The target is a heavy-metal-associated domain-containing protein from Bacteriovoracaceae, possibly one domain of a larger chain. Its site brings together the end of a helix, short stretches of strand and the adjoining loops.

Target sequence: MNKMVLVLSLIFSQSIFAAGKIDITVKGMVCSFCSQGITKKFKEEGVKDVKVDLTNHLVSLELADNQKLDNARIETILKDSGYGVEKIEIK

The starting binder is a nanobody: EVQLVESGGGLVQAGGSLRLSCAASGSISSALQVGWYRQAPGKQRVVVASILRGGDLYYSNSVKGRFTISRDNAKNTVYLQMNSLKPEDTAVYYCWLLSGGGEEYWGQGTQVTVSS

Modelled complex:
């Protein structure tokens, strides 16, 4: 007496999306102290990683999985901290 | 457009003090930063001190503990109090403003000369 129990296994193929990357060219970023403040603010926003290149005035963000961070929010974070935004590039 | 006019430069002996002033033609309260740069002969212009929106202060390592930046928003004026001056502080000092819109403005500079 064979009872076949039909177990509907929904295997969700979780597509691994590349984490969002954003490059920001910043005005007024003139010191190593500036990089600490900027890094702190974006970490508080939940960003996975922040890299600051003082020579090129560049802030590189790696977003957390499924994180959204639009240009208006980026500009607000930076301007409230005393920095200008020259360019935002989504990678 | 903002015009910036520096004053208070001059000749002073090592160990002396000077106070620089920068008068702005418009409101500085909405600026992202206000500050001071300097350029020694044959050198690049470098940051000395700045006030960021939100009140954070920056000082370069070479002046930390000796210089104090401040501002008076009612007078649209930025100050640099320079104490314990050294010959290496000899430079043209420039007032600098980063506007709320992200535009940079510079003064014409004031000479500071520190003799040993």
């Amino acid at each position: 007496m064979n009872k076949m129990v039909l177990v509907l296994s929904l295997i969700f193929s979780q597509s691994i999306f590349a984490a969002g990357k954003i490059d920001i060219t910043v005005k007024g970023m003139v010191c190593s102290f500036c990089s600490q403040g900027i890094t702190k603010k974006f970490k508080e926003e939940g960003v996975k990683d922040v890299k600051v290149d003082l020579t090129n005035h560049l802030v590189s963000l790696e977003l957390a999985d499924n994180q959204k961070l639009d240009n208006a929010r980026i500009e607000t974070i930076l301007k409230d901290s005393g920095y200008g935004v020259e360019k935002i590039e989504i990678k | 457009e903002v015009q910036l006019v520096e004053s208070g430069g001059g000749l002073v002996q090592a160990g002396g003090s000077l106070r620089l002033s920068c008068a702005a033609s418009g409101s500085i309260s909405s600026a992202l930063q206000v500050g001071w740069y300097r350029q020694a002969p044959g050198k690049q212009r470098v940051v000395v001190a700045s006030i960021l929106r939100g009140g954070d202060l920056y000082y370069s390592n070479s002046v930390k503990g000796r210089f104090t930046i401040s501002r008076d928003n009612a007078k649209n004026t930025v100050y640099l109090q320079m104490n314990s001056l050294k010959p290496e502080d000899t430079a043209v000092y420039y007032c600098w403003l980063l506007s709320g819109g992200g535009e940079e403005y510079w003064g014409q500079g004031t000479q500071v000369t520190v003799s040993s």

Structures and outcomes alike are computed here, and none has been measured. Numbering runs sequentially along each chain, not by an antibody scheme, and residues belong to the binder unless marked as the target's. Each variant is compared with the working design, the best so far.

Suppose L32->D is introduced into CDR1. What happens to binding?

Result: It is predicted to weaken greatly. L32 rests against target K79 and G82, whereas the aspartate variant finds no reliable binding pose. Although a lysine is nearby, this spot probably suits a nonpolar side chain better than a charge.

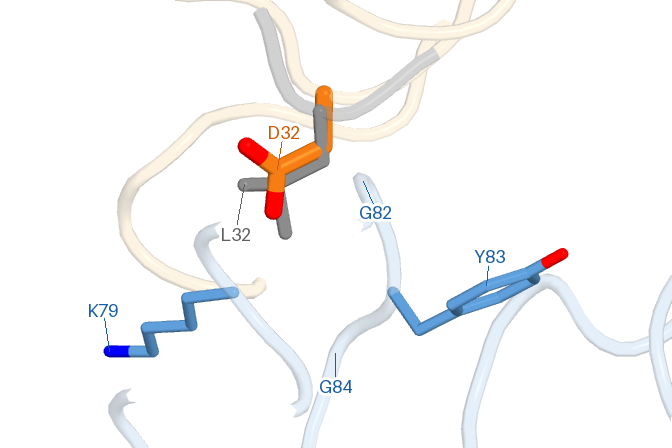
L32->D, with the old side chain in gray, the new one in orange, and target K79, G82, Y83 and G84 in blue. These views use one predicted model apiece and draw its polar contacts as dashes; some don't hold up in repeat predictions, and the text doesn't count them.

How is binding affected by L32->I together with D56->K in CDR2?

Result: Negatively, by prediction. L32 lies against target K79 and G82, while D56 only grazes target F33. The variant cannot be placed confidently, and neither swap can be blamed alone.

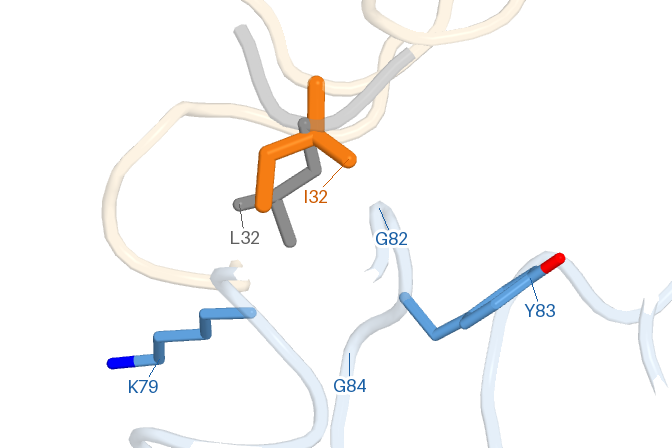
L32->I beside target K79, G82, Y83 and G84.

Is binding lost with L98->R and G102->E in CDR3?

Result: Yes, predicted binding declines sharply. L98 leans on target K27, and the G102 backbone hydrogen-bonds to that same residue. With both charges added, no dependable pose emerges, and their separate effects are unknown.

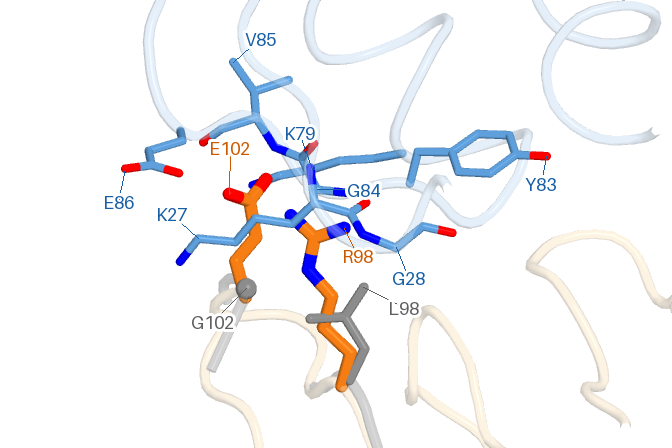
L98->R and G102->E, overlaid on the earlier pose near target K27, K79, G84 and V85.

How does L57->E in CDR2 alter the interaction?

Result: It leaves the predicted interaction about the same. Leucine only brushes target F33 and glutamate makes no lasting contact, so there seems little to lose. The working design keeps L57.

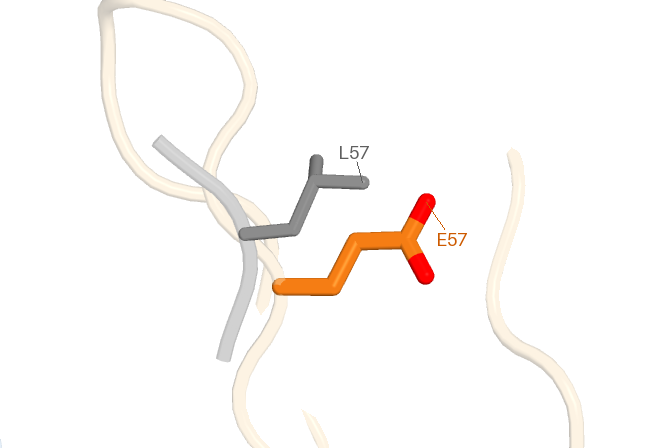
L57->E, with no target residue close enough to draw.

Quick check on G102->N: gain, loss, or wash?

Result: A predicted gain. Asparagine keeps the backbone hydrogen bond to target K27, settles against target G84 and V85, and hydrogen-bonds to the latter's backbone. The binder's G100 also gains a backbone hydrogen bond to target K79. A small amide appears well suited to this strand, where glycine has no side chain to offer. N102 enters the working design.

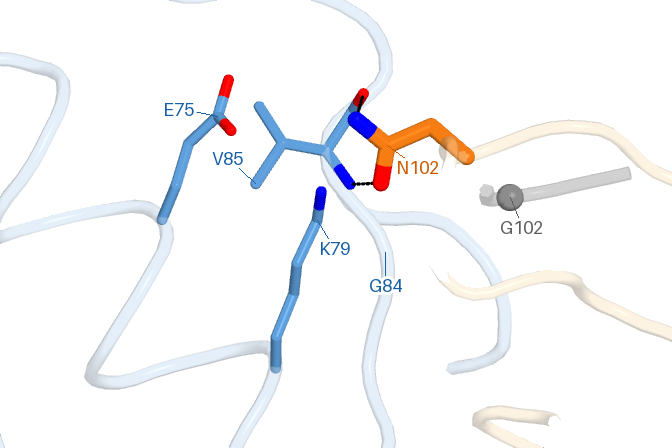
G102->N beside target E75, K79, G84 and V85.

Suppose L32->Y is introduced. What happens to binding?

Result: It is expected to weaken greatly. Tyrosine retains contact with target K79 and G82 and reaches target G84, but the hydrogen bond from G100 to target K79 disappears. The larger ring may nudge CDR3 out of position.

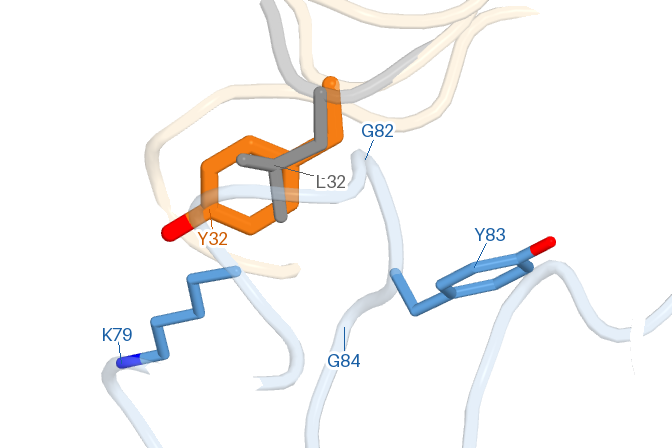
L32->Y among target K79, G82, Y83 and G84.

How is binding affected by N102->D?

Result: Negatively, in the model. Aspartate keeps the hydrogen bonds to target K27 and V85 and adds a salt bridge to target K79, but loses the close fit against target G84 and V85. The ion pair apparently does not repay the lost packing and the cost of drawing a charge out of water.

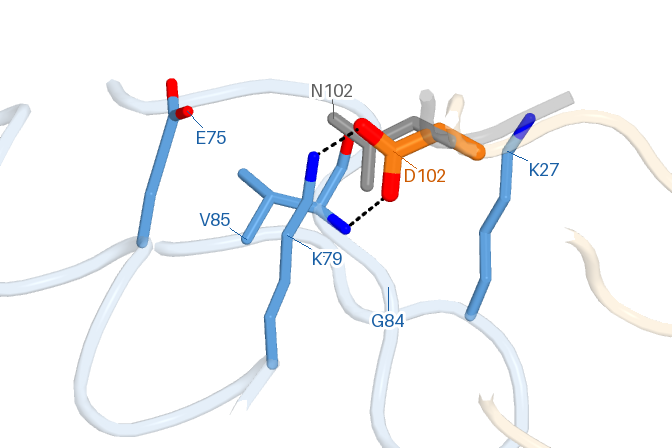
N102->D with target K27, K79, G84 and V85.

Is binding lost with L52->I in CDR2 and L98->N?

Result: Yes, computed binding falls steeply. The leucines meet target Y83 and K27 respectively, and without them the pose becomes uncertain. Altered shape at 52, added polarity at 98, or both could be responsible.

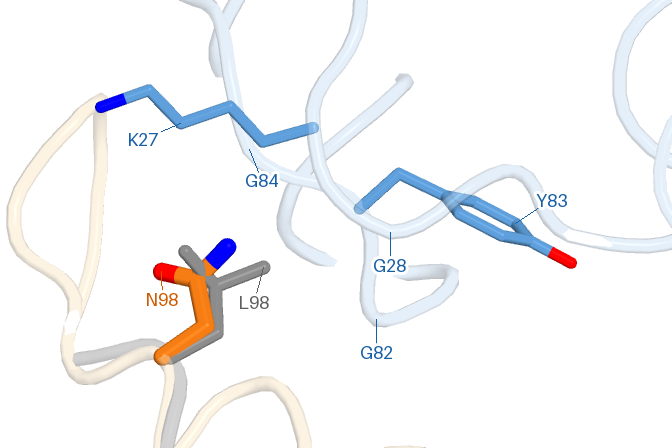
L98->N, overlaid on the earlier pose near target K27, G28 and Y83.

How does W96->K in CDR3 alter the interaction?

Result: The predicted interaction is essentially unaltered. Tryptophan sits against target G28, which lysine hardly reaches, suggesting that this contact contributes little. W96 stays.

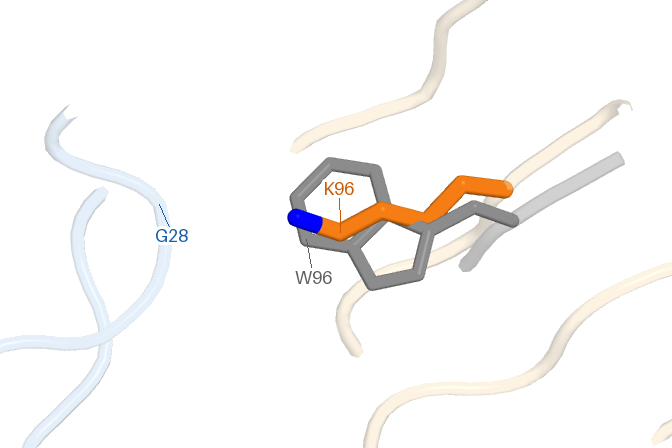
W96->K next to target G28.

Quick check on L32->H with L98->S: gain, loss, or wash?

Result: A large predicted loss. Polar side chains replace the leucines that meet target K79, G82 and K27, and no convincing pose remains. Lost nonpolar packing is a plausible cause, though this pair cannot show which swap matters.

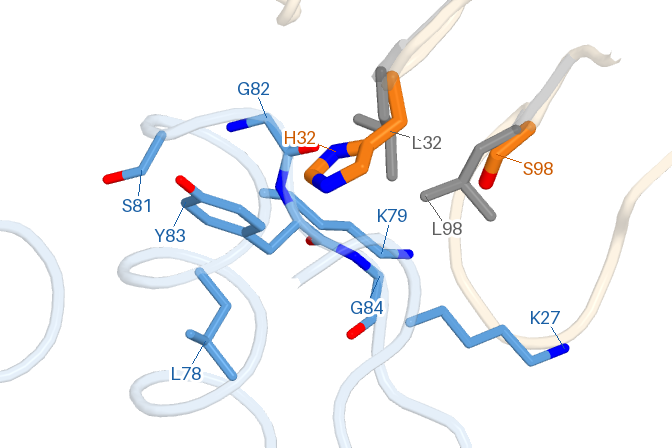
L32->H and L98->S, overlaid on the earlier pose near target K27, K79 and G82.

Suppose L98->S is introduced alone. What happens to binding?

Result: It is predicted to weaken greatly. This swap suffices to leave the pose unresolved. Serine is probably too short to replace leucine against target K27, whose side chain has a long hydrocarbon stem.

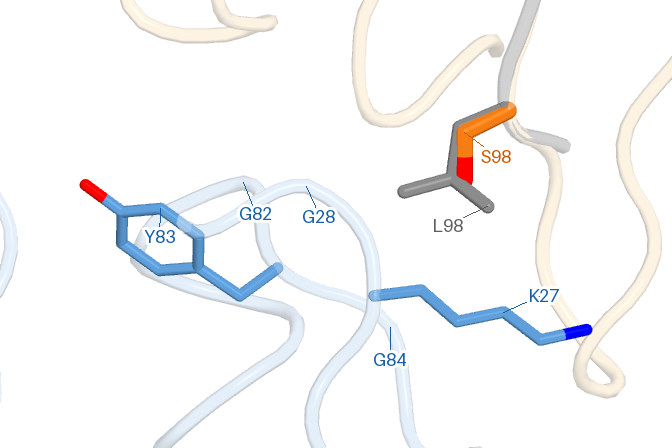
L98->S, overlaid on the earlier pose near target K27, G28 and G84.

How is binding affected by L98->A?

Result: Very negatively, by prediction. Again the binder cannot be placed reliably once leucine no longer meets target K27. Alanine is nonpolar too, so size and shape seem to matter here.

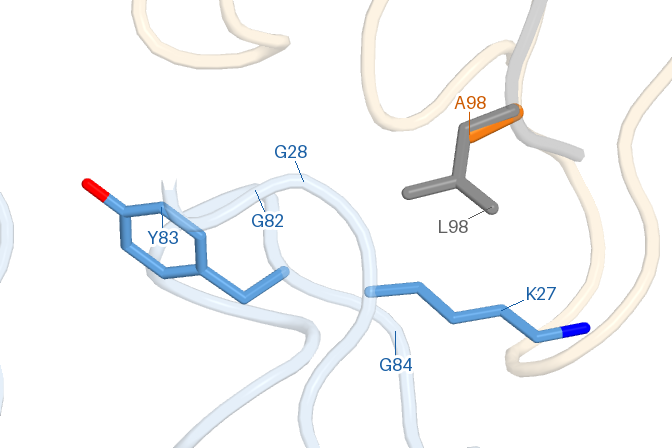
L98->A, overlaid on the earlier pose near target K27, G28 and G84.

Is binding lost with L52->R?

Result: No, predicted binding improves. Leucine touches only target Y83. Arginine stretches along target S81, G82 and Y83, hydrogen-bonding to the serine's backbone and to the tyrosine. Its reach and donor groups likely suit the end of this helix, since helix ends often expose backbone carbonyls. R52 joins the working design.

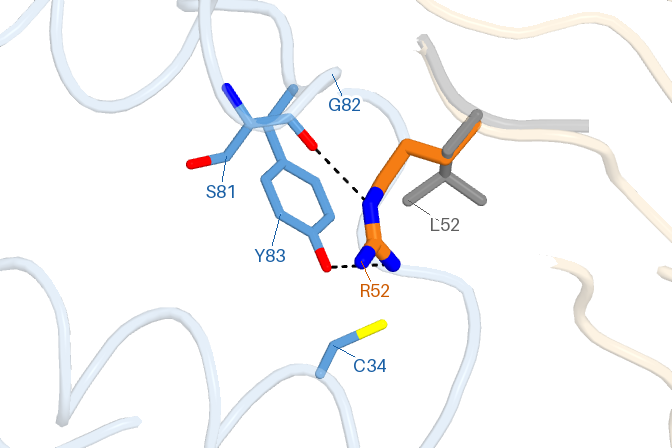
L52->R beside target C34, S81, G82 and Y83.

How do L57->Y and N102->T alter the interaction?

Result: The modelled interaction is greatly diminished. Position 57 has no stable contact before or after. Threonine keeps the backbone bond to target K27 and contact with target G84, but neither packs against nor hydrogen-bonds to target V85. G100 also loses its bond to target K79, and E104 its contact with target K27. These changes point toward position 102, although that swap is not isolated.

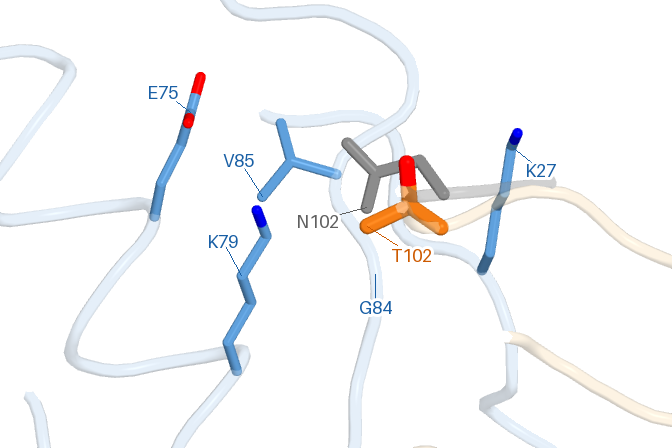
N102->T with target K27, K79, G84 and V85.

Quick check on Y58->N in CDR2 with G100->P in CDR3: gain, loss, or wash?

Result: A computed gain. Tyrosine lies against target V30 and C31, whereas asparagine keeps the cysteine contact and hydrogen-bonds to the valine's backbone. Proline preserves the backbone bond to target K79 and may stiffen CDR3. Either swap could supply the benefit, and both pass into the working design.

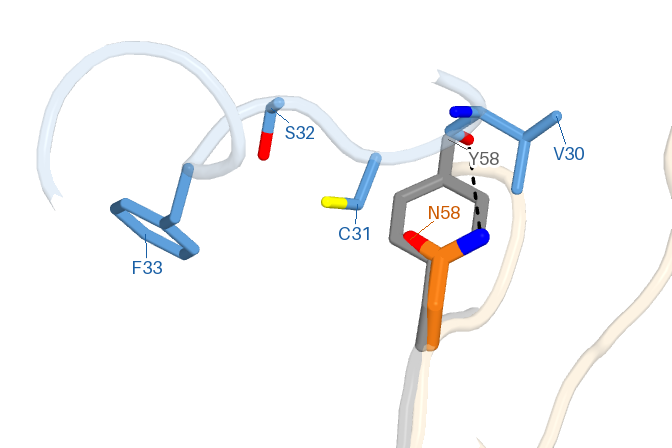
Y58->N beside target V30, C31, S32 and F33.

Suppose A31->V in CDR1 and D56->E are introduced. What happens to binding?

Result: Little change is predicted. Neither position engages the target steadily, before or after, and the swaps are not kept.

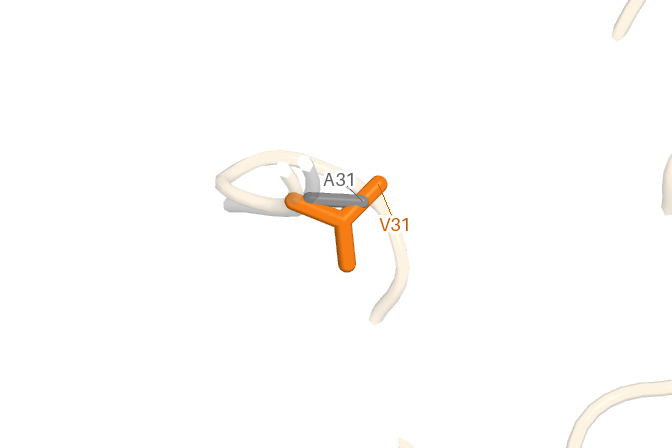
A31->V, with no target residue near enough to show.

How is binding affected by S30->D in CDR1?

Result: It isn't, really, according to the prediction. Neither serine nor aspartate holds a contact with the target, so the charge probably faces solvent. S30 stays.

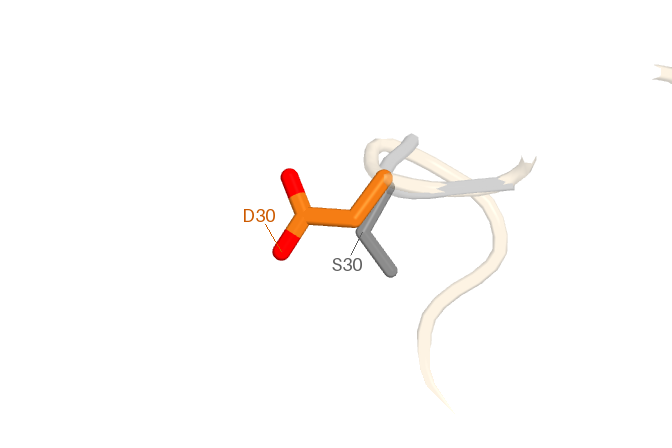
S30->D, with no target residue within drawing range.

Is binding lost with L57->I?

Result: No, it is predicted to stay about level. Neither isomer makes a persistent contact with the target, and the working design retains leucine.

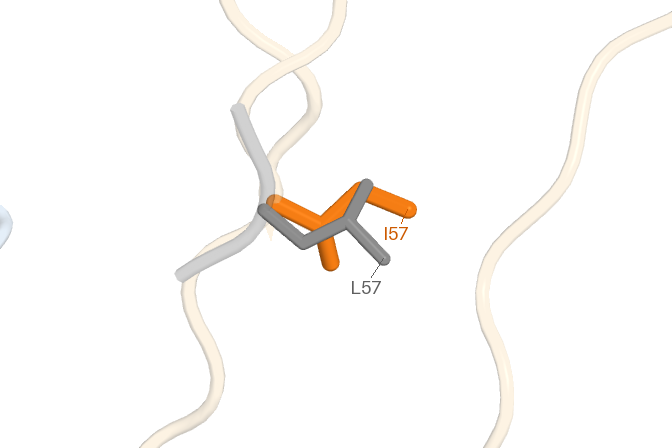
L57->I, with no target residue close enough to appear.

How does N102->Y alter the interaction?

Result: The predicted interaction is greatly diminished. Tyrosine keeps the backbone bond to target K27, spreads over target E75, K79, G84 and V85, and hydrogen-bonds to the glutamate. However, it gives up the bond to the backbone of target V85. Broader contact seems a poor substitute for asparagine's precise fit.

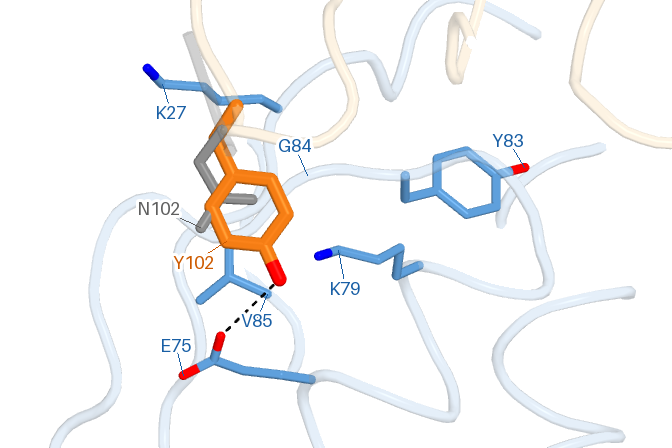
N102->Y among target K27, E75, K79, G84 and V85.

The best design overall carries L52->R, Y58->N, G100->P and G102->N. It is predicted to bind far better than the starting nanobody, and its interface is modelled with confidence.

Final sequence: EVQLVESGGGLVQAGGSLRLSCAASGSISSALQVGWYRQAPGKQRVVVASIRRGGDLNYSNSVKGRFTISRDNAKNTVYLQMNSLKPEDTAVYYCWLLSPGNEEYWGQGTQVTVSS

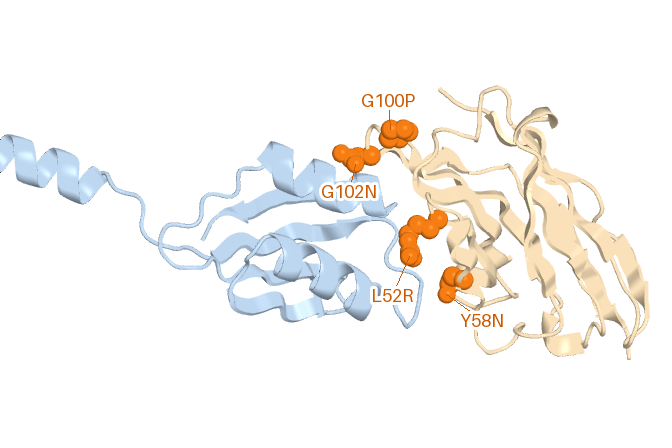
The final complex, with the target in pale blue, the binder in pale orange and the side chains that differ from the start as orange spheres.

For this target, the predictions favor snug nonpolar contacts combined with hydrogen bonds to its backbone. L32 fits against target K79 and G82, and L98 against target K27. Every variant that replaces either leucine fares worse in the models.

Around them, the predictions favor a long hydrogen-bond donor, arginine, at 52 for target S81 through Y83. At 102 they favor a small neutral amide, asparagine, which both packs against target G84 and V85 and bonds to the valine's backbone. N58, at target V30 and C31, and P100, at target K79, are supported only as a pair. Q33 and R53 also bond to the target's backbone, and V47 and E104 add packing, but no variant tests them.

The models argue against aspartate or a bulky ring at 32, a small side chain at 98, and aspartate or tyrosine at 102, even where a swap adds contacts. The swaps tried at binder positions 30, 31, 56, 57 and 96 offer no clear predicted benefit.